# Changing a minibinder against a DUF4878 protein

The target is a DUF4878 domain-containing protein from a Spirochaetales bacterium; the sequence shown may be one domain of it.

Target sequence: MEDVNVKITQEEYKKTFQEVERVIEELNSIIKAGDYNRWEQYLTPMFIASVMDPENLKKINEQPLLKRNRIEIKTLHDYFMYVVVPSRASVRLDDLIFTDQNKVKAFMFVRQDPVLIYQLEKIGETWKISVW

Starting binder, a helical minibinder of 78 residues: MSLLEMVEELIDYLTEVIKTSKSPRIIEAAKVFLNRTIFAFYMQEMHPEENGEEKMKRVIKNLYEDFEKAYEKIKAEE

Predicted structure:
């Protein structure tokens, strides 16, 4: 979705930061617990379609860390167990960039280097993972 | 050294710390840094346009250095 002219007040930034931080902390807890069913509730249909697209699955399964361990991702549950659980239980929210009023890129800093951790979209009153 | 080689070395090191340390605080720190190391590599591979290799090499080096600082701090307090 293209960015149309996003203007965000400092108050709106602070409110959104708190909302997204709570979601990320909840996701960290869900992921640490290995709770696939609760994790799935934070996904948009677009995210699911992207991960499960055959060409994307092929690229995912070519990842060196998966091949090193002889793991093949066939389902969204496999993706959760072998990609998400090992890598996303300890991310931290340090900054947001708004791409639309209800869409953000979330970043964690390692020293001064921003690392993209999530892209999120607000749907109703909840923030969900929108693009992989 | 390549990014993959750096990542594999840090994974092996942190895994060994987790297996051998008798300090719960050191084990927990190593688990956090292990998680973030794997994360950083997946993000480079999945989103190279925002996570270039040279940036990610710097990230991995800094994760290692930050873990070493945490390790030394915990050892001094114990």
């Amino acid at each position: 979705m293209e960015d149309v002219n996003v203007k965000i007040t400092q108050e709106e930034y602070k409110k959104t930061f708190q909302e997204v931080e709570r979601v990320i902390e909840e996701l960290n807890s869900i992921i640490k617990a290995g709770d696939y069913n609760r994790w799935e509730q934070y996904l948009t249909p677009m995210f699911i379609a992207s991960v499960m697209d055959p060409e994307n699955l092929k690229k995912i399964n070519e990842q060196p860390l998966l091949k090193r361990n002889r793991i093949e991702i066939k389902t969204l549950h496999d993706y959760f167990m072998y990609v998400v659980v090992p890598s996303r239980a300890s991310v931290r929210l340090d900054d947001l960039i708004f791409t639309d009023q209800n869409k953000v890129k979330a970043f964690m800093f390692v020293r001064q280097d921003p690392v993209l951790i999530y892209q999120l979209e607000k749907i109703g009153e909840t923030w969900k993972i929108s693009v992989w | 050294m390549s990014l993959l080689e750096m990542v594999e070395e840090l994974i092996d090191y942190l895994t060994e710390v987790i297996k051998t340390s008798k300090s719960p605080r050191i084990i927990e720190a190593a688990k956090v840094f292990l998680n973030r190391t794997i994360f950083a590599f997946y993000m480079q591979e999945m989103h190279p346009e925002e996570n270039g290799e040279e940036k990610m090499k710097r990230v991995i080096k800094n994760l290692y250095e930050d873990f070493e600082k945490a390790y030394e701090k915990i050892k001094a307090e114990e």

The site spans a helical patch around target L65 and R68, a loop from P86 to R92, and a strand-rich region that includes V110, R111, D113 and L116. Structures and outcomes here are computed rather than measured, with every verdict on binding drawn from a predicted interface.

Every change is made in the binder, and each variant is built on and compared with the running best, initially the starting design.

## 1. N62D

Binder N62, on helix 3, hydrogen-bonds to target R111. What does a negatively charged aspartate do there?

The variant ranks about the same and is not kept. D62 forms a salt bridge with R111 but sits near target D113, so attraction and repulsion may cancel.

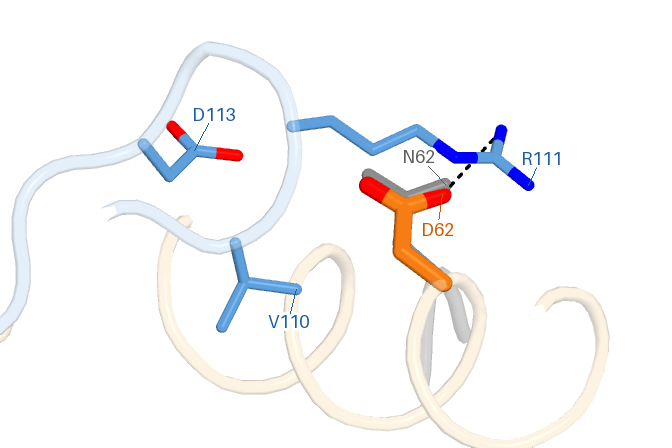
N62D beside target V110, R111 and D113, with the old side chain gray, the new one orange and target residues blue. These views use one predicted model apiece and draw its polar contacts as dashes; only those that persist from model to model count as bonds in the text.

## 2. M46W

Binder M46, on helix 2, rests against target W132. How does a bulkier tryptophan fare?

The modelled interaction holds level, and M46 stays. W46 keeps W132, reaches target I60, Q63 and V83, and makes a backbone hydrogen bond to target K59. Losses elsewhere, including binder D12's salt bridge, may offset these gains.

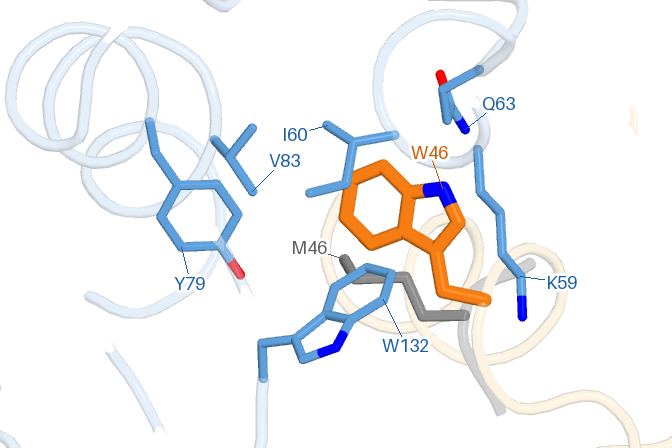
M46W among target K59, I60, Q63, V83 and W132.

## 3. R36N and N62Y

On helix 2, binder R36 hydrogen-bonds to the backbone of target S90, touches M108 and lies near the like-charged R92. Binder N62 bonds to target R111. What happens when they become asparagine and tyrosine?

The pair ranks worse and is dropped. N36 only grazes S90 and M108, while Y62 lies against target V110 and R111 without a hydrogen bond. Either lost bond could contribute.

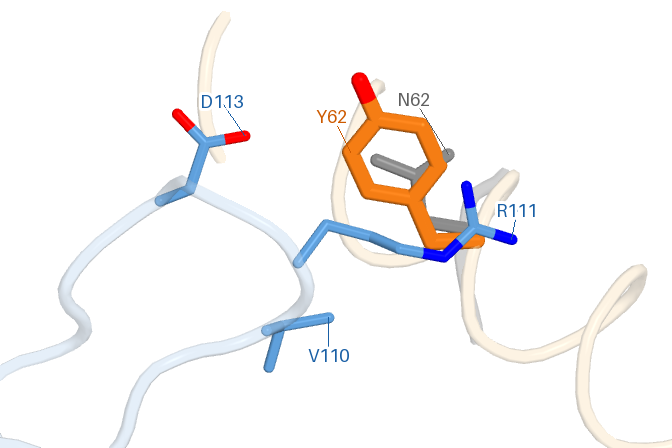
N62Y with target V110, R111 and D113.

## 4. R58Y and V59R

On helix 3, binder R58 forms a salt bridge with target D113, and binder V59 nestles against target V110, D113 and V115. What follows from tyrosine at 58 and arginine at 59?

The modelled interaction gets far weaker, so both are discarded. R59 takes over the salt bridge, but Y58 finds no lasting partner. Losing valine's nonpolar packing is a plausible cause, though neither change is tested alone.

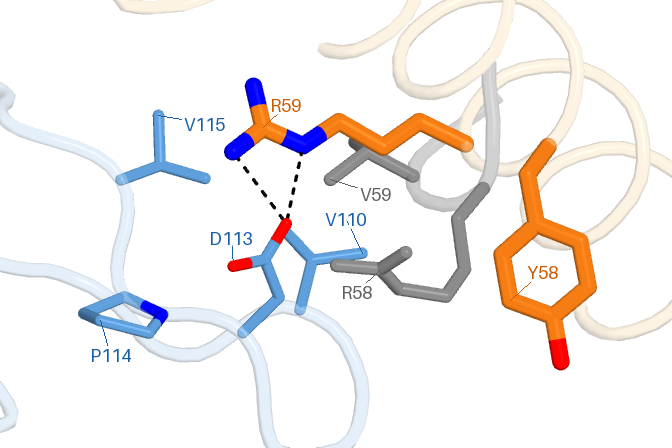
R58Y and V59R facing target V110, D113, P114 and V115.

## 5. F39L

Binder F39, on helix 2, contacts target S87, R88, V91, M108, V115 and I117. How does the smaller leucine compare?

It ranks better and becomes the running best. L39 retains only S87, R88 and I117, while binder N35 trades bonds to the backbone of target A89 and S90 for another hydrogen bond to S90. Leucine may fit more comfortably, but the contacts alone do not explain the gain.

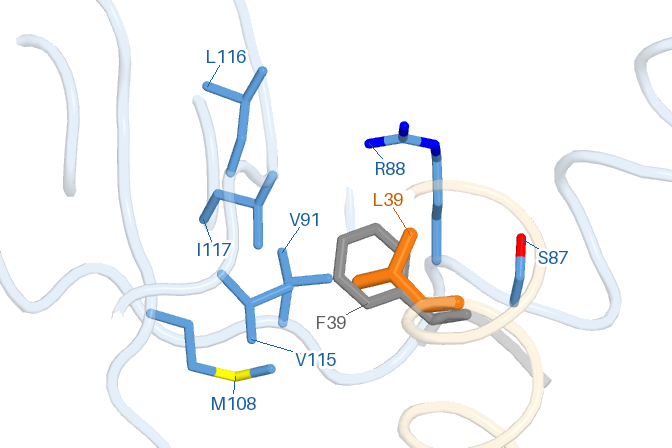
F39L amid target S87, R88, V91, M108, V115 and I117.

## 6. D12K and D66E

Binder D12 on helix 1 and D66 on helix 3 form salt bridges with target R68 and R111, respectively. What if the first reverses charge and the second lengthens?

The ranking hardly moves, and neither is kept. E66 preserves its bridge, while K12 has no stable contact, suggesting that the D12 bridge is dispensable here.

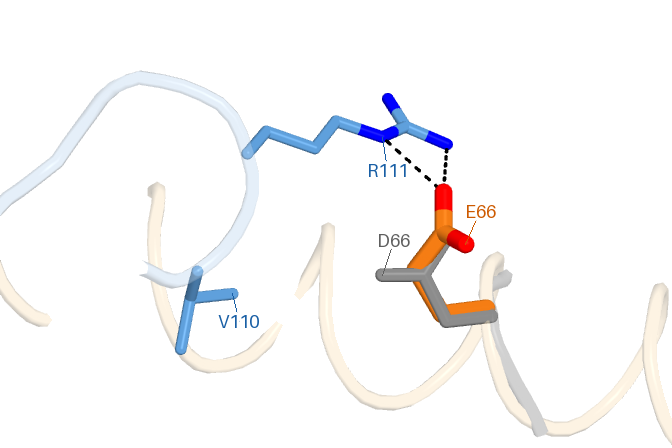
D66E next to target V110 and R111.

## 7. E45T and N62D

Binder E45, on helix 2, leans on target Q63, and binder N62 bonds to target R111. How do threonine and aspartate fare together?

They leave the modelled interaction about as strong and are set aside. T45 hydrogen-bonds to Q63. D62 again pairs with R111 close to target D113, probably repeating the earlier trade-off.

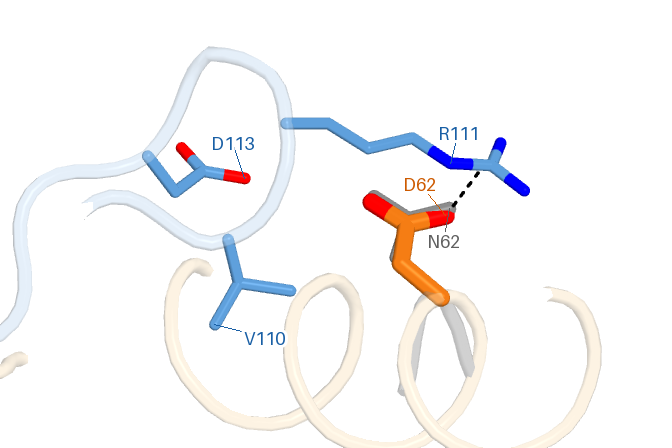
N62D near target V110, R111 and D113.

## 8. I11M

On helix 1, binder I11 touches target L65. Does a flexible methionine make a difference?

The variant ranks much the same, so I11 remains. M11 meets the same leucine, which apparently accepts either nonpolar shape.

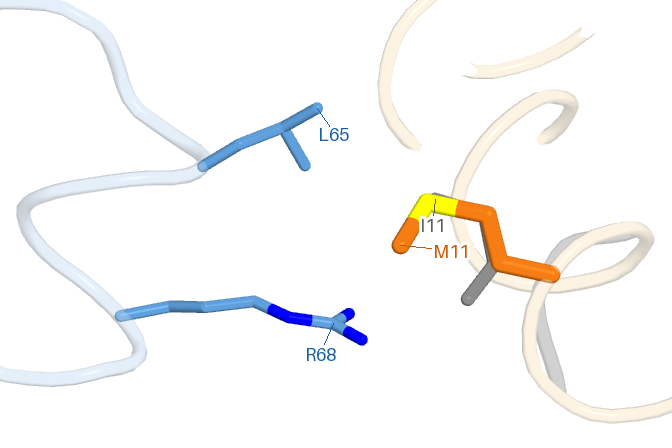
I11M with target L65 and R68.

## 9. E8L and K69E

Binder E8, on helix 1, lies against target R68 and forms a salt bridge with it. Binder K69, on helix 3, sits near the like-charged target R111. What do leucine at 8 and glutamate at 69 bring?

The modelled interaction gets stronger, and both join F39L in the running best. L8 still touches R68, and E69 forms a salt bridge with R111, although binder N62 loses its hydrogen bond. Turning repulsion into attraction is a likely reason, but the credit cannot be divided between the changes.

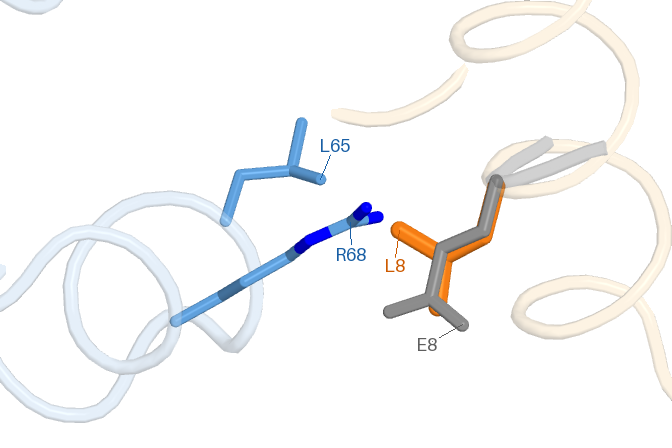
E8L beside target L65 and R68.

## 10. M43Q

Binder M43, on helix 2, sits against target L116. What does a polar glutamine do?

The ranking stays level, and M43 is retained. Q43 keeps the contact and hydrogen-bonds to target R88 and the L116 backbone. These bonds may only repay the cost of removing water from the amide.

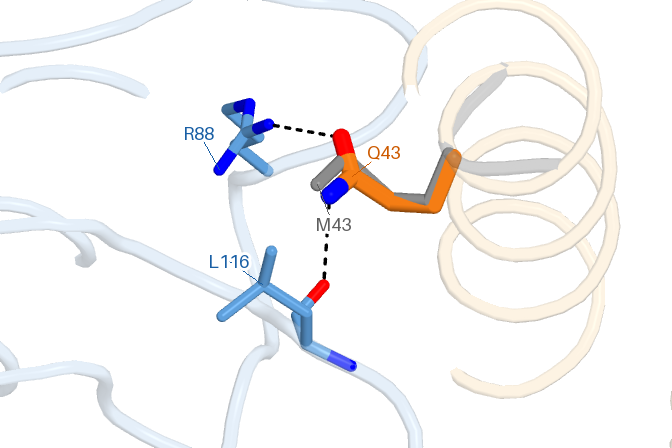
M43Q with target R88 and L116.

## 11. L63F

On helix 3, binder L63 meets target V110. How does an aromatic ring compare?

It ranks about equally and is not adopted. F63 touches the same valine, while binder E69 loses its bridge to target R111 and binder N62 regains its bond there. The extra bulk seems to add little.

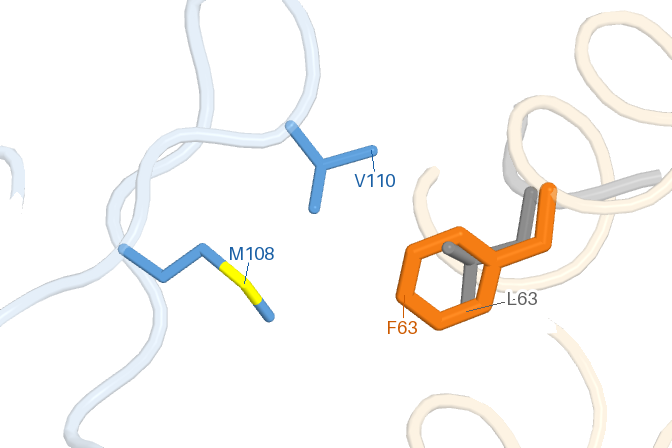
L63F near target M108 and V110.

## 12. F41Y and M43Q

On helix 2, binder F41 covers target P64 and L65, and binder M43 touches target L116. What happens with the more polar tyrosine and glutamine?

Little changes in the modelled strength, and the running best stands. Y41 keeps L65 but loses P64, and Q43 repeats its hydrogen bonds. Since M43Q alone is neutral, tyrosine appears tolerated too.

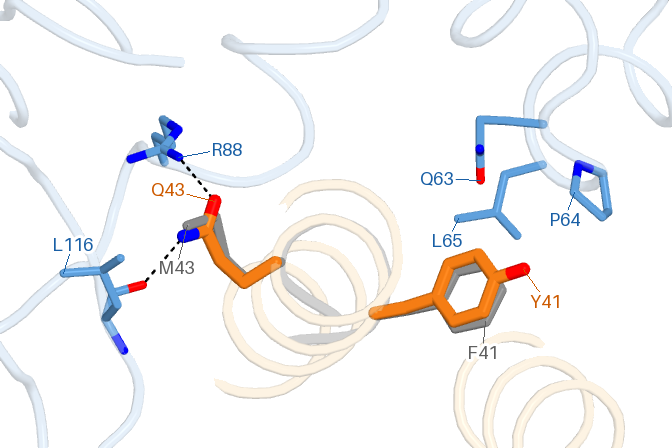
F41Y and M43Q with target Q63, P64, L65, R88 and L116.

## 13. R58Q and L63K

Binder R58 pairs with target D113, and binder L63 rests on target V110. What comes of a neutral glutamine at 58 and a charged lysine at 63?

The variant ranks far worse and is rejected. The binder cannot be placed reliably, so its new contacts are unknown. Removing the salt bridge, putting a charge against a valine, or both could be responsible.

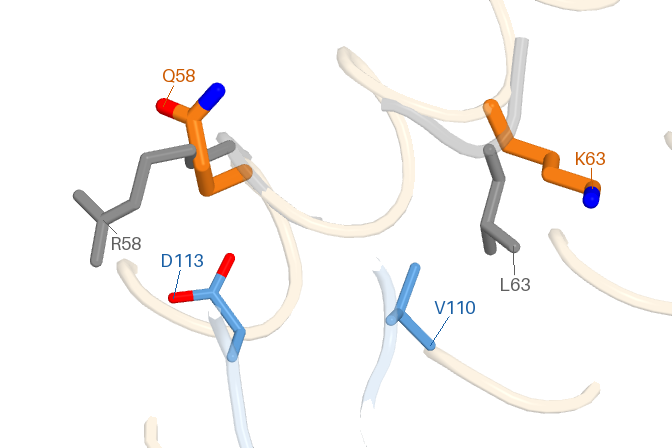
R58Q and L63K with target V110 and D113.

## 14. H47T

Binder H47, in a loop, touches target W132 and hydrogen-bonds to its backbone. How does threonine fare?

The modelled interaction is essentially unchanged, and H47 stays. T47 loses the bond but contacts target L116 and W132, so packing may be enough here.

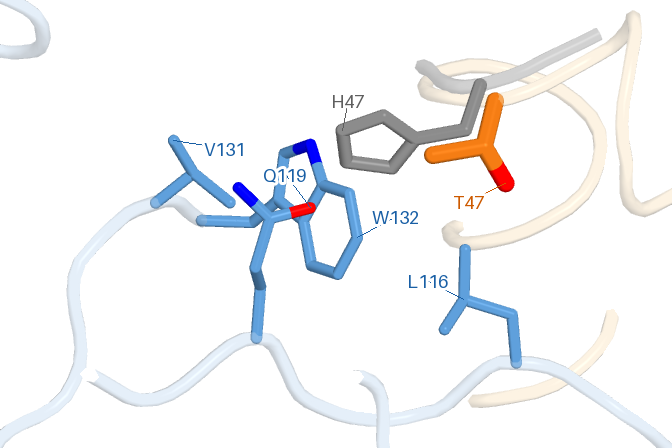
H47T among target L116, Q119, V131 and W132.

## 15. E65M

Binder E65, on helix 3, forms a salt bridge with target R111. What if an uncharged methionine replaces it?

The ranking is similar, and the change is left behind. M65 only brushes R111, but binder D66 and E69 still pair with that arginine, perhaps making E65 redundant.

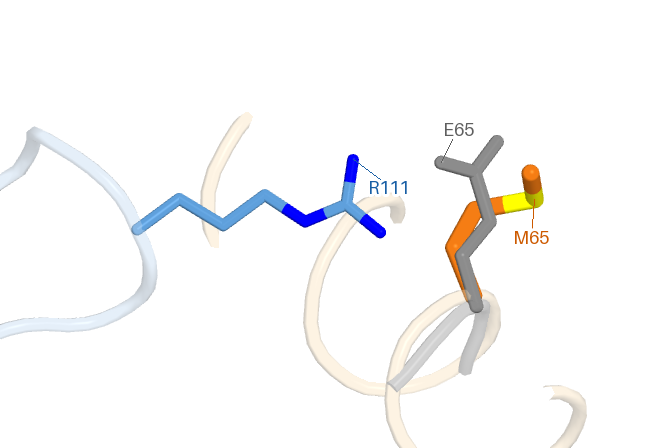
E65M beside target R111.

## 16. H47M

Binder H47 still contacts target W132 and bonds to its backbone. What does a long, nonpolar methionine do?

It ranks about level and is not carried forward. Like threonine, M47 lies against target L116 and W132, again suggesting that the hydrogen bond is optional.

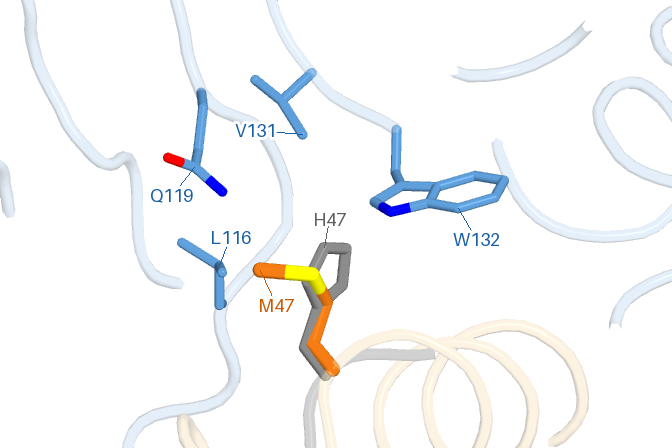
H47M with target L116, Q119, V131 and W132.

## 17. N35L and M46S

On helix 2, binder N35 hydrogen-bonds to target S90 and the P86 backbone and touches S87. Binder M46 meets target W132. What results from leucine at 35 and serine at 46?

The modelled interaction gets weaker, and the pair is dropped. L35 contacts target P86, S87 and A89 without hydrogen bonds, S46 has no consistent partner, and binder L39 loses target I117. Either the lost bonds or the lost packing may account for the decline.

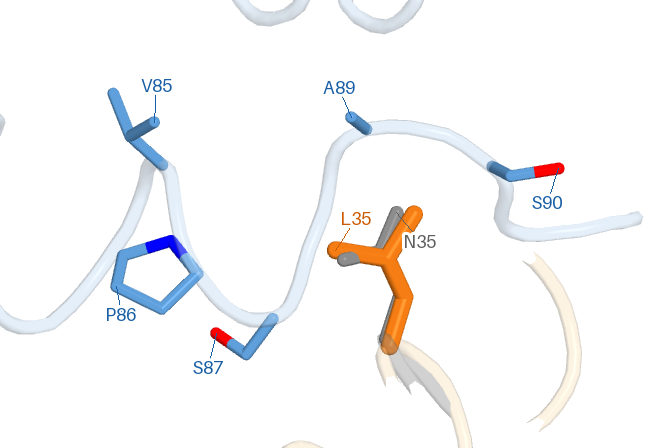
N35L along target V85, P86, S87, A89 and S90.

## 18. L4I and I11M

On helix 1, binder L4 and I11 touch target P64 and L65, respectively. How do isoleucine and methionine compare?

The ranking shows no real shift, so neither is kept. I4 only skims P64 and L65, while M11 holds L65. Close packing at position 4 seems to matter little.

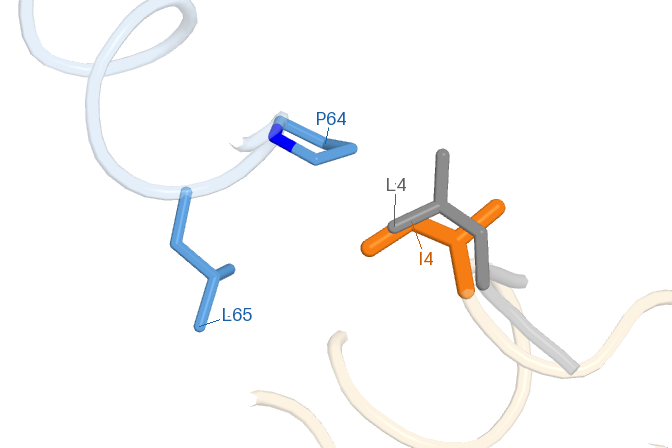
L4I beside target P64 and L65.

## 19. E50Q and E65L

Binder E50, in a loop, forms a salt bridge with target K105 and touches L116. Binder E65 pairs with target R111. What happens when both charges go?

The modelled interaction remains comparable, and the running best is unchanged. Q50 hydrogen-bonds to K105, while the binder's new L65 scarcely reaches R111. The hydrogen bond and the remaining acids near R111 may compensate.

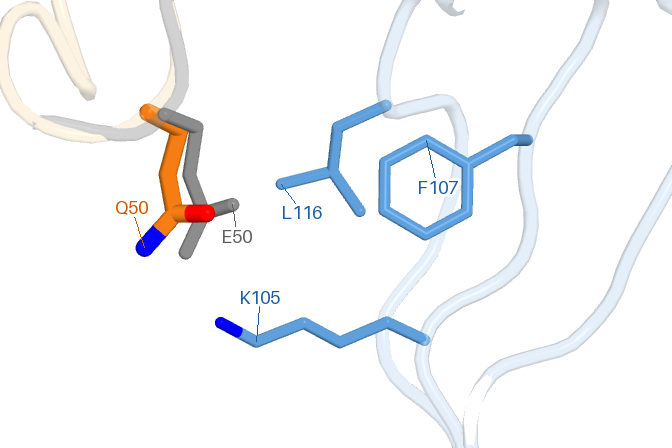
E50Q with target K105, F107 and L116.

## The overall best design

Variant 9, carrying E8L, F39L and K69E, is the overall best. It ranks better than the start, and its interface is predicted with confidence.

Final sequence: MSLLEMVLELIDYLTEVIKTSKSPRIIEAAKVFLNRTILAFYMQEMHPEENGEEKMKRVIKNLYEDFEEAYEKIKAEE

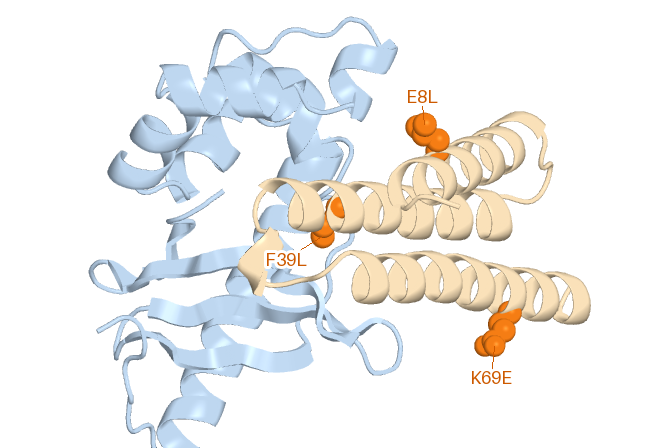
The final complex, with the target pale blue, the binder pale orange and the side chains changed by E8L, F39L and K69E as orange spheres.

## What this target wants from a binder

Binder helix 2 carries the middle of the modelled interface. The predictions favor leucine over phenylalanine at 39, the only gain traced to a single change. They also favor keeping binder N35 and R36, which hydrogen-bond to the target loop, although that evidence comes from paired changes. Binder I38 and Y42 supply packing but are untested.

On helix 3, the predictions favor arginine at 58 opposite target D113, with nonpolar side chains at 59 and 63 against target V110. The combination to avoid is removing R58 while placing a positive charge at 59 or 63, as both of the largest losses do. Acidic side chains suit target R111, though adding one at 62 or removing one at 65 makes little difference.

On helix 1, leucine at 8 against target R68 is favored together with glutamate at 69 on helix 3, and either nonpolar residue tried at 11 suits target L65. Binder positions 4, 12, 41, 43, 45, 47 and 50 tolerate the alternatives tried. Extra contacts alone, as with M46W or M43Q, do not ensure stronger predicted binding.